# Pairing a minibinder with an acidic, partly greasy esterase surface

How do you cover a hydrophobic patch when charged groups sit all around it? On our target, 1-alkyl-2-acetylglycerophosphocholine esterase from teleost fish, methionine, leucine and tyrosine side chains lie among several glutamates. Burying the former is generally favorable, while taking water away from the latter has a cost.

The target sequence is: MNHDRRPRVWLIGSSIIARLRSYLSANRLDKNLGLKCDIIWDGRGGRRWEHLLPLLHEKRAATHTDPDVIIIHLGGNSIGLPGTNRVDLMCRMKADIHEAHMLFPNSKIMFSDILPRRVWRHQTAASGYGMERTRRWLNGVMSGYMRELGMRCIHHREIGLEQLDQDGVHLNVEGNMLFEYILYNALSVEFRS

Our 63-residue minibinder starts as: SLTSKEEDAGLSPEQRAQKKKNRLKLIHTKKMMVADLKKNPGNAHFRQMVKKLEEAIAKLEAM

A model of the two together, with the target as the first chain:
Amino acid sequence: MNHDRRPRVWLIGSSIIARLRSYLSANRLDKNLGLKCDIIWDGRGGRRWEHLLPLLHEKRAATHTDPDVIIIHLGGNSIGLPGTNRVDLMCRMKADIHEAHMLFPNSKIMFSDILPRRVWRHQTAASGYGMERTRRWLNGVMSGYMRELGMRCIHHREIGLEQLDQDGVHLNVEGNMLFEYILYNALSVEFRS
Amino acid sequence: SLTSKEEDAGLSPEQRAQKKKNRLKLIHTKKMMVADLKKNPGNAHFRQMVKKLEEAIAKLEAM
């Protein structure tokens, strides 16, 4: 049994993940977070939850080897979409995580909690308070569901509104520092077990 | 609170107290992270990250 192979990690998300990658580069920090692993960064602006499964199929078709870990940081761009209620979004998120597990049975899947925002792009007559309540509710549901499947969540309890840039959506410097540390810790724990 | 000075700051006393509480939480959290990361003294990545976190803490404490 070869135990010396570097774990492969897919880190999937939207612009928050893409900007974290840029933050690491701009500060001369290791894209592998100082860990003996290979992180494949797949962050793209505007990515919504429904983009997850097509992306996973595309990545699987493009490679011979499944990842050891898949981190999913998606969902924030799906809250408040016109025509989509939160129960339907929740059900889709659960179903898609289950399908991802079936597609990658030997990969550890982690749901990274949706971060808070001051500004929600699809705000209608509903207040931003309602969208924040939806975010917290979805994160809570996913925490329970991932536990039922024997999978882990990455919680960002230290990241609040003070960690957002002026646009009220993306992390400022301090937010990126915290986000990097939280991801490092989650992977470090996973690699020790 | 019955203070009349909340209009001057544009924030109520409750809002100011919550803002200070959040700042102190962040300072405490970052100090815990610095202590945890210092357990890896031989790793250049962590050494650089600790330096940046300590700089960020110093800025928050000066506010």

The binder faces the site with helices 2 and 3 and the loop between them. We follow a ranked series of variants, each compared with the parent sequence, meaning the best design so far. Every structure and every change in binding here is a computed prediction, untested by measurement.

## Trial 1: K25Q, N40I, N43L

We begin with K25Q, N40I and N43L, which rank far worse. In the parent sequence, loop residue N43 hydrogen-bonds to the backbone of target G34, N40 grazes target Y184, and K25 has no lasting partner. The variant cannot be placed reliably. Leucine's side chain cannot make that hydrogen bond, which may contribute.

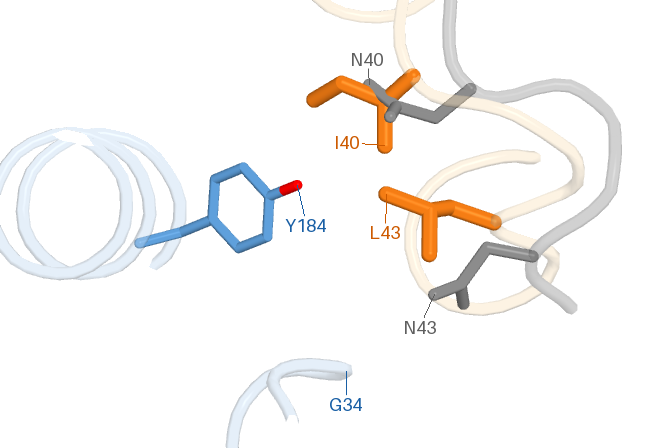
Binder N43L and N40I appear near target G34 and Y184, with old side chains gray, new ones orange and target residues blue. Dashes in these pictures mark polar contacts in a single prediction; the text goes by what most predictions agree on, which may be fewer bonds.

## Trial 2: H45K, Q48S

With H45K and Q48S, the design is predicted to bind far worse. Binder H45 normally nestles against target L29, D30, L33 and G34, hydrogen-bonding to E180 and the D30 backbone. Binder Q48 bonds to the backbone of target N27. No trustworthy complex emerges, perhaps because lysine lacks the ring's shape and serine lacks glutamine's reach.

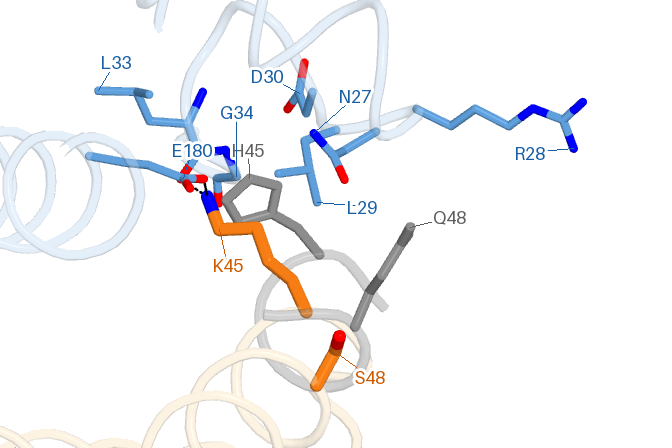
H45K and Q48S are shown with target N27, D30, G34 and E180.

## Trial 3: N40G, N43T

N40G with N43T is predicted to be strongly deleterious, and the binding geometry is uncertain. Threonine may miss the bond to target G34, and glycine may loosen the binder's loop. Both asparagines again change together, so we cannot separate their roles.

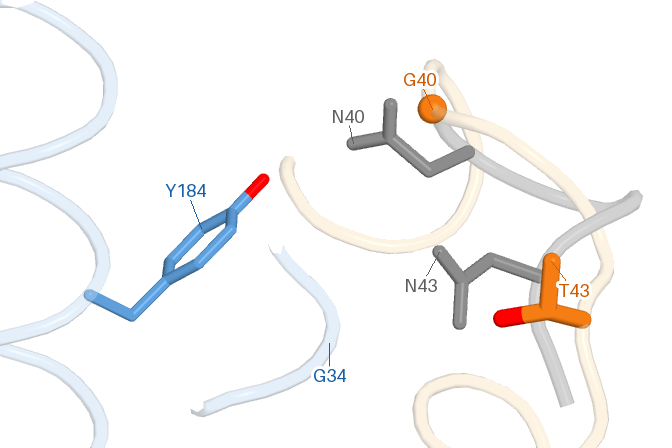
N43T and N40G are drawn beside target G34 and Y184.

## Trial 4: T29H, M49Y, K52M

T29H, M49Y and K52M together rank better and are carried forward. Where binder T29 merely touches target E158, histidine hydrogen-bonds to it and reaches L178 and Y181. Binder Y49 keeps methionine's contacts and adds a bond to the backbone of target M177. Binder M52 gives up lysine's hydrogen bond to target N27 but lies against Y23, N27 and L29. Broader packing may explain the gain, though no single mutation can claim it.

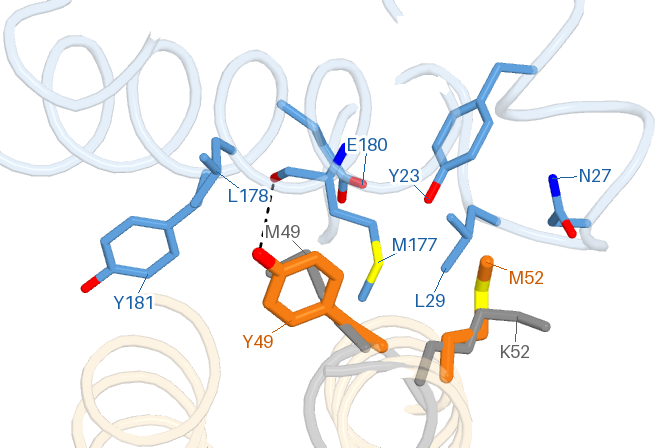
M49Y and K52M appear among target Y23, N27, L29, M177 and Y181.

## Trial 5: Q18L, F46W

The Q18L, F46W variant is inferior by the score. Binder position 18 loses contact with target E162. At 46, tryptophan leaves target G34, keeps Y184, and adds E180, Y181 and a bond to the L33 backbone. Binder D36 meanwhile switches its hydrogen bond from target Y184 to Y181. The larger ring's extra contacts do not ensure a better design.

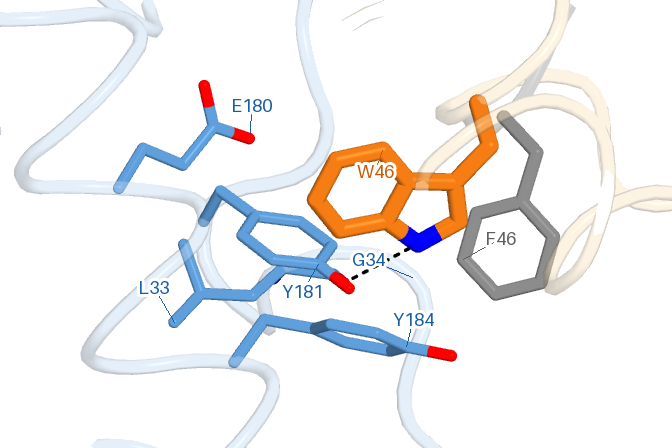
F46W is shown with target L33, G34, E180, Y181 and Y184.

## Trial 6: H29T, M52L

H29T and M52L give a design predicted to bind far better, and it becomes the parent sequence. The restored threonine loses the bond to target E158 and touches only Y181. Binder L52 keeps target N27 and L29 while releasing Y23. Elsewhere, binder L26 meets target M177, and binder H45 and Y49 gain bonds to the backbones of target L33 and Y181, respectively. Leucine, less flexible than methionine, may seat helix 3 better, but the reversion could matter too.

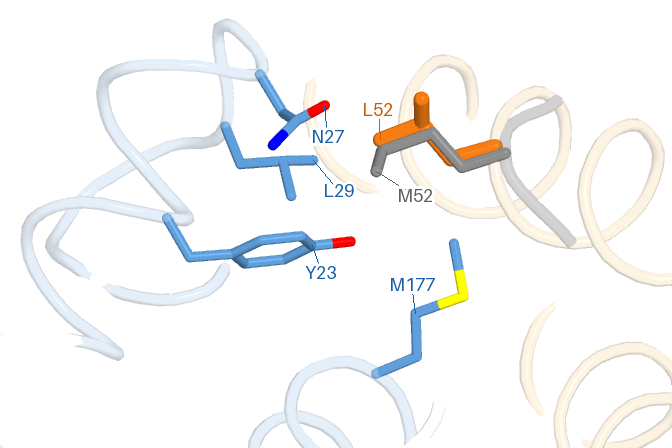
M52L is drawn with target Y23, N27, L29 and M177.

## Trial 7: K25S, Q48N

K25S and Q48N rank worse. Binder K25 by now hydrogen-bonds to target Q163 and the E158 backbone, and serine makes neither bond. Shortening binder residue 48 moves its backbone partner from target N27 to R28 and forfeits contact with L29. Reach may matter at either position.

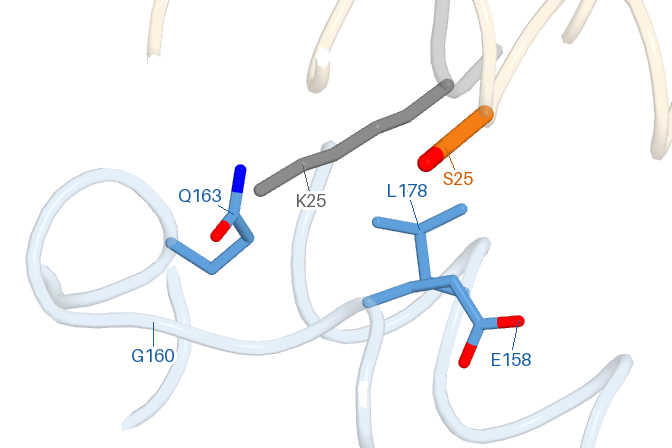
K25S appears beside target E158, G160, Q163 and L178.

## Trial 8: D36I, N43S, Q48D

Combining D36I, N43S and Q48D is predicted to be highly deleterious. The replaced residues hydrogen-bond to target Y184 and the backbones of G34 and N27, respectively. Disturbing these polar links together is a plausible cause, although we have no dependable structure to inspect.

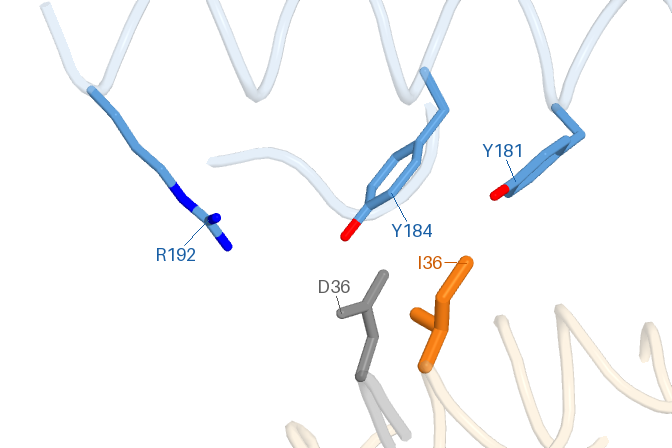
D36I is shown near target Y181, Y184 and R192.

## Trial 9: T29L, Y49F

T29L with Y49F is predicted to be neutral, so the parent sequence stays. The new leucine extends from target Y181 to M177 and L178. Phenylalanine touches target M177 and E180 but lacks tyrosine's bonds to the backbone, and binder K25 and L26 lose packing. These gains and losses may cancel.

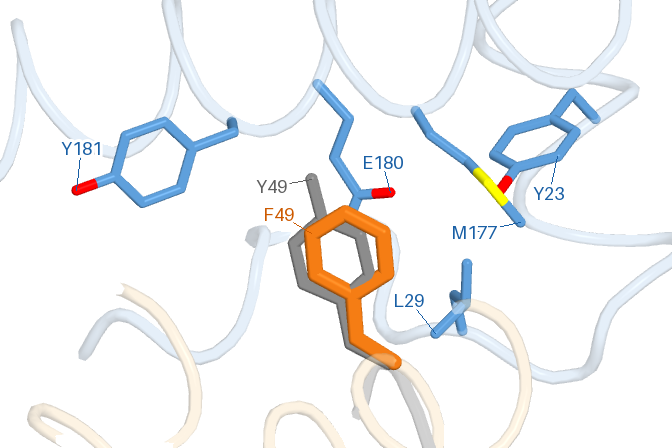
Y49F is drawn among target Y23, L29, M177, E180 and Y181.

## Trial 10: Q48R, Y49R

Q48R and Y49R rank about the same as the parent sequence and are not kept. Binder R49 trades tyrosine's hydrogen bonds for a salt bridge with target E180. Binder R48 rests on target R28 and L29, without the bond to N27. The charge pairing may only repay what is lost.

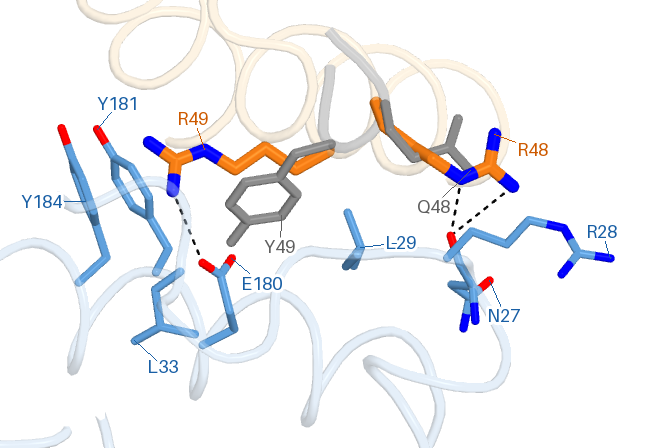
Y49R and Q48R appear with target N27, R28, L29, E180 and Y181.

## Trial 11: K25E, Y49M, A56Q

The design carrying K25E, Y49M and A56Q is predicted to bind worse. Binder residue 25 loses its hold on target E158, Q163 and L178, plausibly because glutamate is repelled by this acidic region. Binder M49 packs against target M177, E180 and Y181 without tyrosine's hydrogen bonds. Where binder A56 sits on target M177, glutamine only skims the surface.

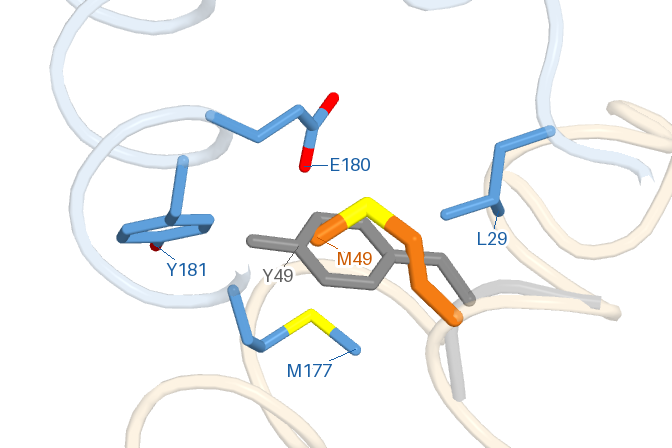
Y49M is shown beside target L29, M177, E180 and Y181.

## Trial 12: T29I, H45M, F46Y

T29I, H45M and F46Y are far inferior by the score, and no reliable docking is found. In the parent sequence, T29 touches target Y181, and F46 touches target G34 and Y184. Methionine cannot reproduce the hydrogen bonds of binder H45, which makes that mutation a suspect, consistent with trial 2.

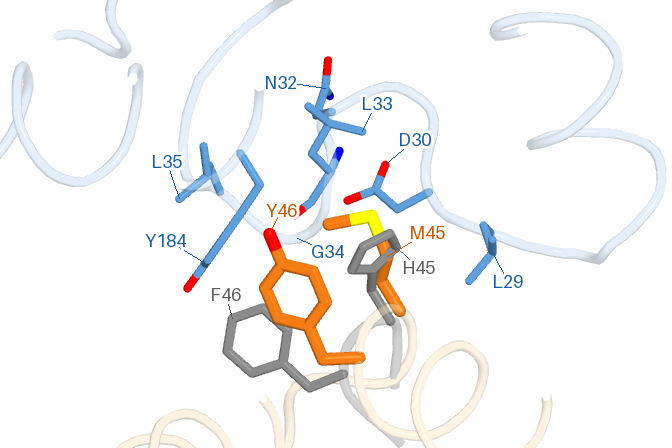
H45M and F46Y are overlaid on the parent sequence's pose, near target D30, L33, G34 and Y184.

## Trial 13: M32V, A56I

M32V and A56I rank far worse, leaving the binder's placement unresolved. Binder M32 ordinarily lies against target Y181, and binder A56 against target M177. Both replacements branch at the beta carbon, which helices tend to tolerate less well, and isoleucine may crowd a space that suits alanine.

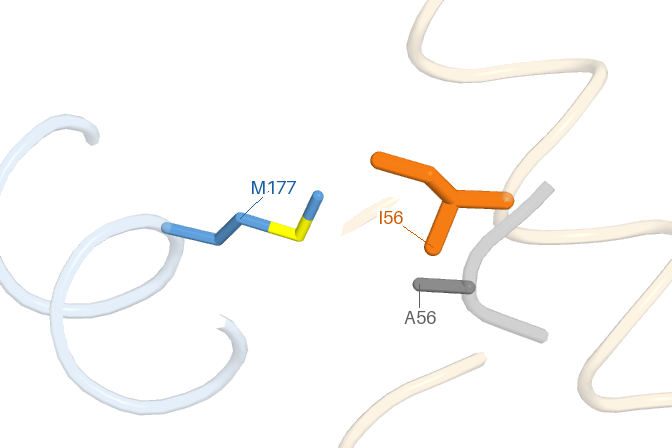
A56I is superimposed on the parent sequence's pose beside target M177.

## Trial 14: K30F, Y49M

K30F plus Y49M is predicted to be beneficial, and both enter the parent sequence. Binder K30 has no stable contact, whereas phenylalanine covers target E174, M177 and L178. Binder M49 still touches target E180 and Y181, without tyrosine's bonds to the backbone. Burying the target's methionine and leucine under a ring is an appealing explanation, but K30F is not tested alone, and binder N22 also shifts its hydrogen bond from target Q163 to E162.

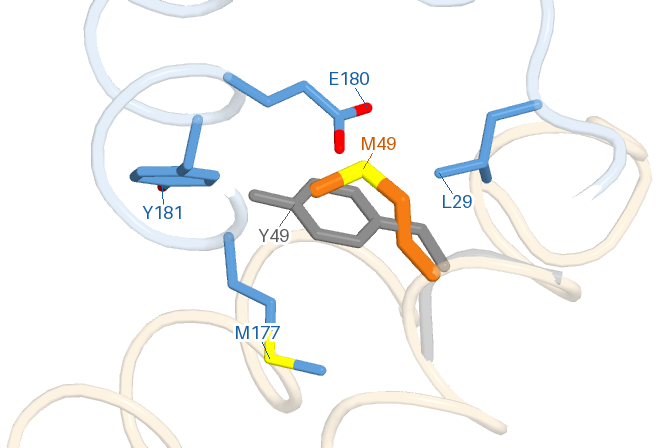
Y49M is drawn with target L29, M177, E180 and Y181.

## Trial 15: M33S, F46Y

With M33S and F46Y, the binder ranks worse. Its residue 33 still touches target Y181, and its residue 46 keeps target Y184 while adding G34. The contacts do not explain the decline, though a small polar serine may cover Y181 less well than methionine.

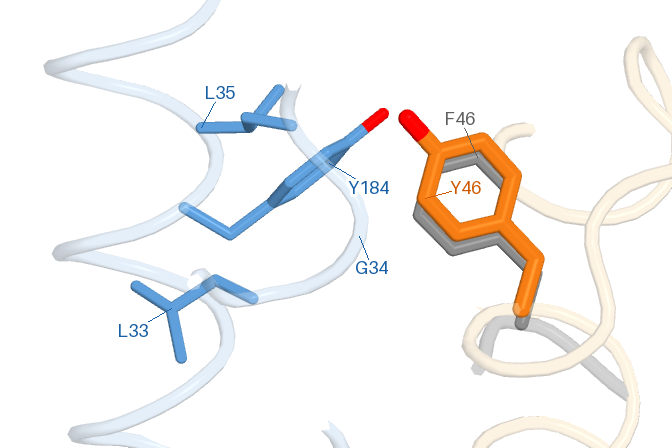
F46Y appears near target L33, G34, L35 and Y184.

## Trial 16: N22D, F30W

N22D and F30W are predicted to be deleterious. Binder N22 hydrogen-bonds to target E162, but aspartate disengages, as we might expect of like charges. Binder W30 retains target E174 and M177 yet loses L178, suggesting that the bigger ring fits less neatly.

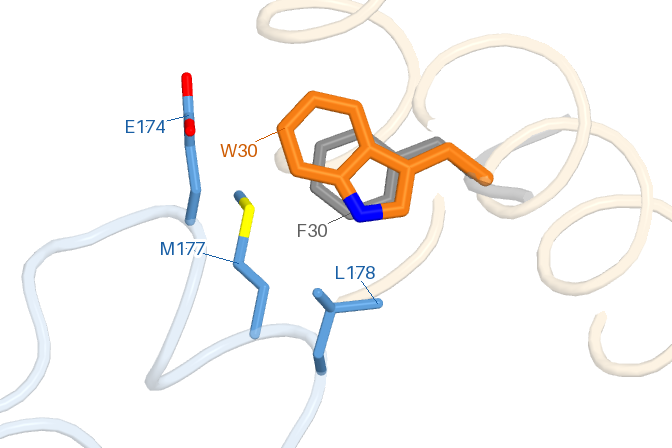
F30W is shown against target E174, M177 and L178.

## Trial 17: M33H, Q48L, M49D

The M33H, Q48L, M49D variant is predicted to bind far worse, with no convincing bound arrangement. Both binder methionines that touch target Y181 become polar, and aspartate would put a negative charge near target E180. Leucine also removes the amide that bonds to target N27. Any of these could contribute.

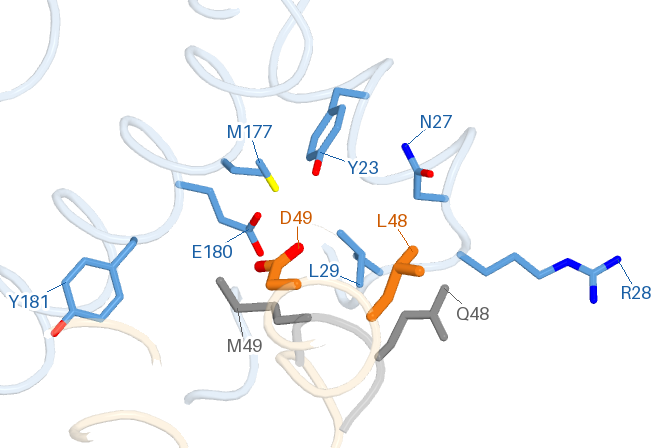
M49D and Q48L are drawn with target N27, L29, E180 and Y181.

## Trial 18: F30W, F46Y, Q48D

F30W, F46Y and Q48D rank far worse. Binder W30 again misses target L178. Binder D48 loses the bond to target N27 and only brushes R28 and L29. A new hydrogen bond from binder Y46 to target Y184 apparently cannot compensate.

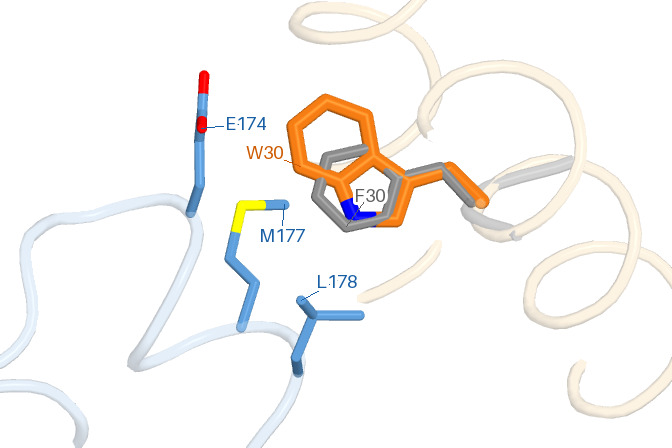
F30W appears beside target E174, M177 and L178.

## K30F and K52L: the resulting design

The best design of the series comes from trial 14: SLTSKEEDAGLSPEQRAQKKKNRLKLIHTFKMMVADLKKNPGNAHFRQMVKLLEEAIAKLEAM

It ranks far better than the start, and its interface is predicted with confidence. Positions 29 and 49 have returned to their starting residues, so it differs only by K30F and K52L.

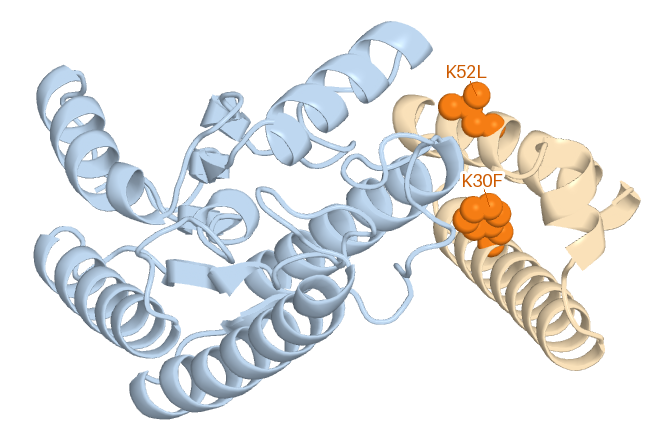
The whole complex shows the target in pale blue and the binder in pale orange, with K30F and K52L as orange spheres.

## What this target wants from a binder

The predictions favor hydrophobic side chains in place of the two lysines: binder F30 over target M177 and L178, and binder L52 against target N27 and L29. Around them, binder M33, L37 and M49 cover target Y181, binder F46 meets target Y184, and binder L53 and a small A56 meet target M177. Position 49 seems fairly tolerant, since methionine, tyrosine, phenylalanine and arginine all appear in competitive designs.

They also favor keeping the hydrogen bonds from binder to target: N22 to E162, D36 to Y181, N43 to the G34 backbone, H45 to E180 and the D30 backbone, and Q48 to the N27 backbone.

What to avoid is less certain, because the mutations always come in groups. The predictions lean against new acids at binder positions 22, 25, 48 and 49, rings larger than phenylalanine at 30 and 46, polar residues at 33, extra bulk at 56, and replacement of N43 or H45.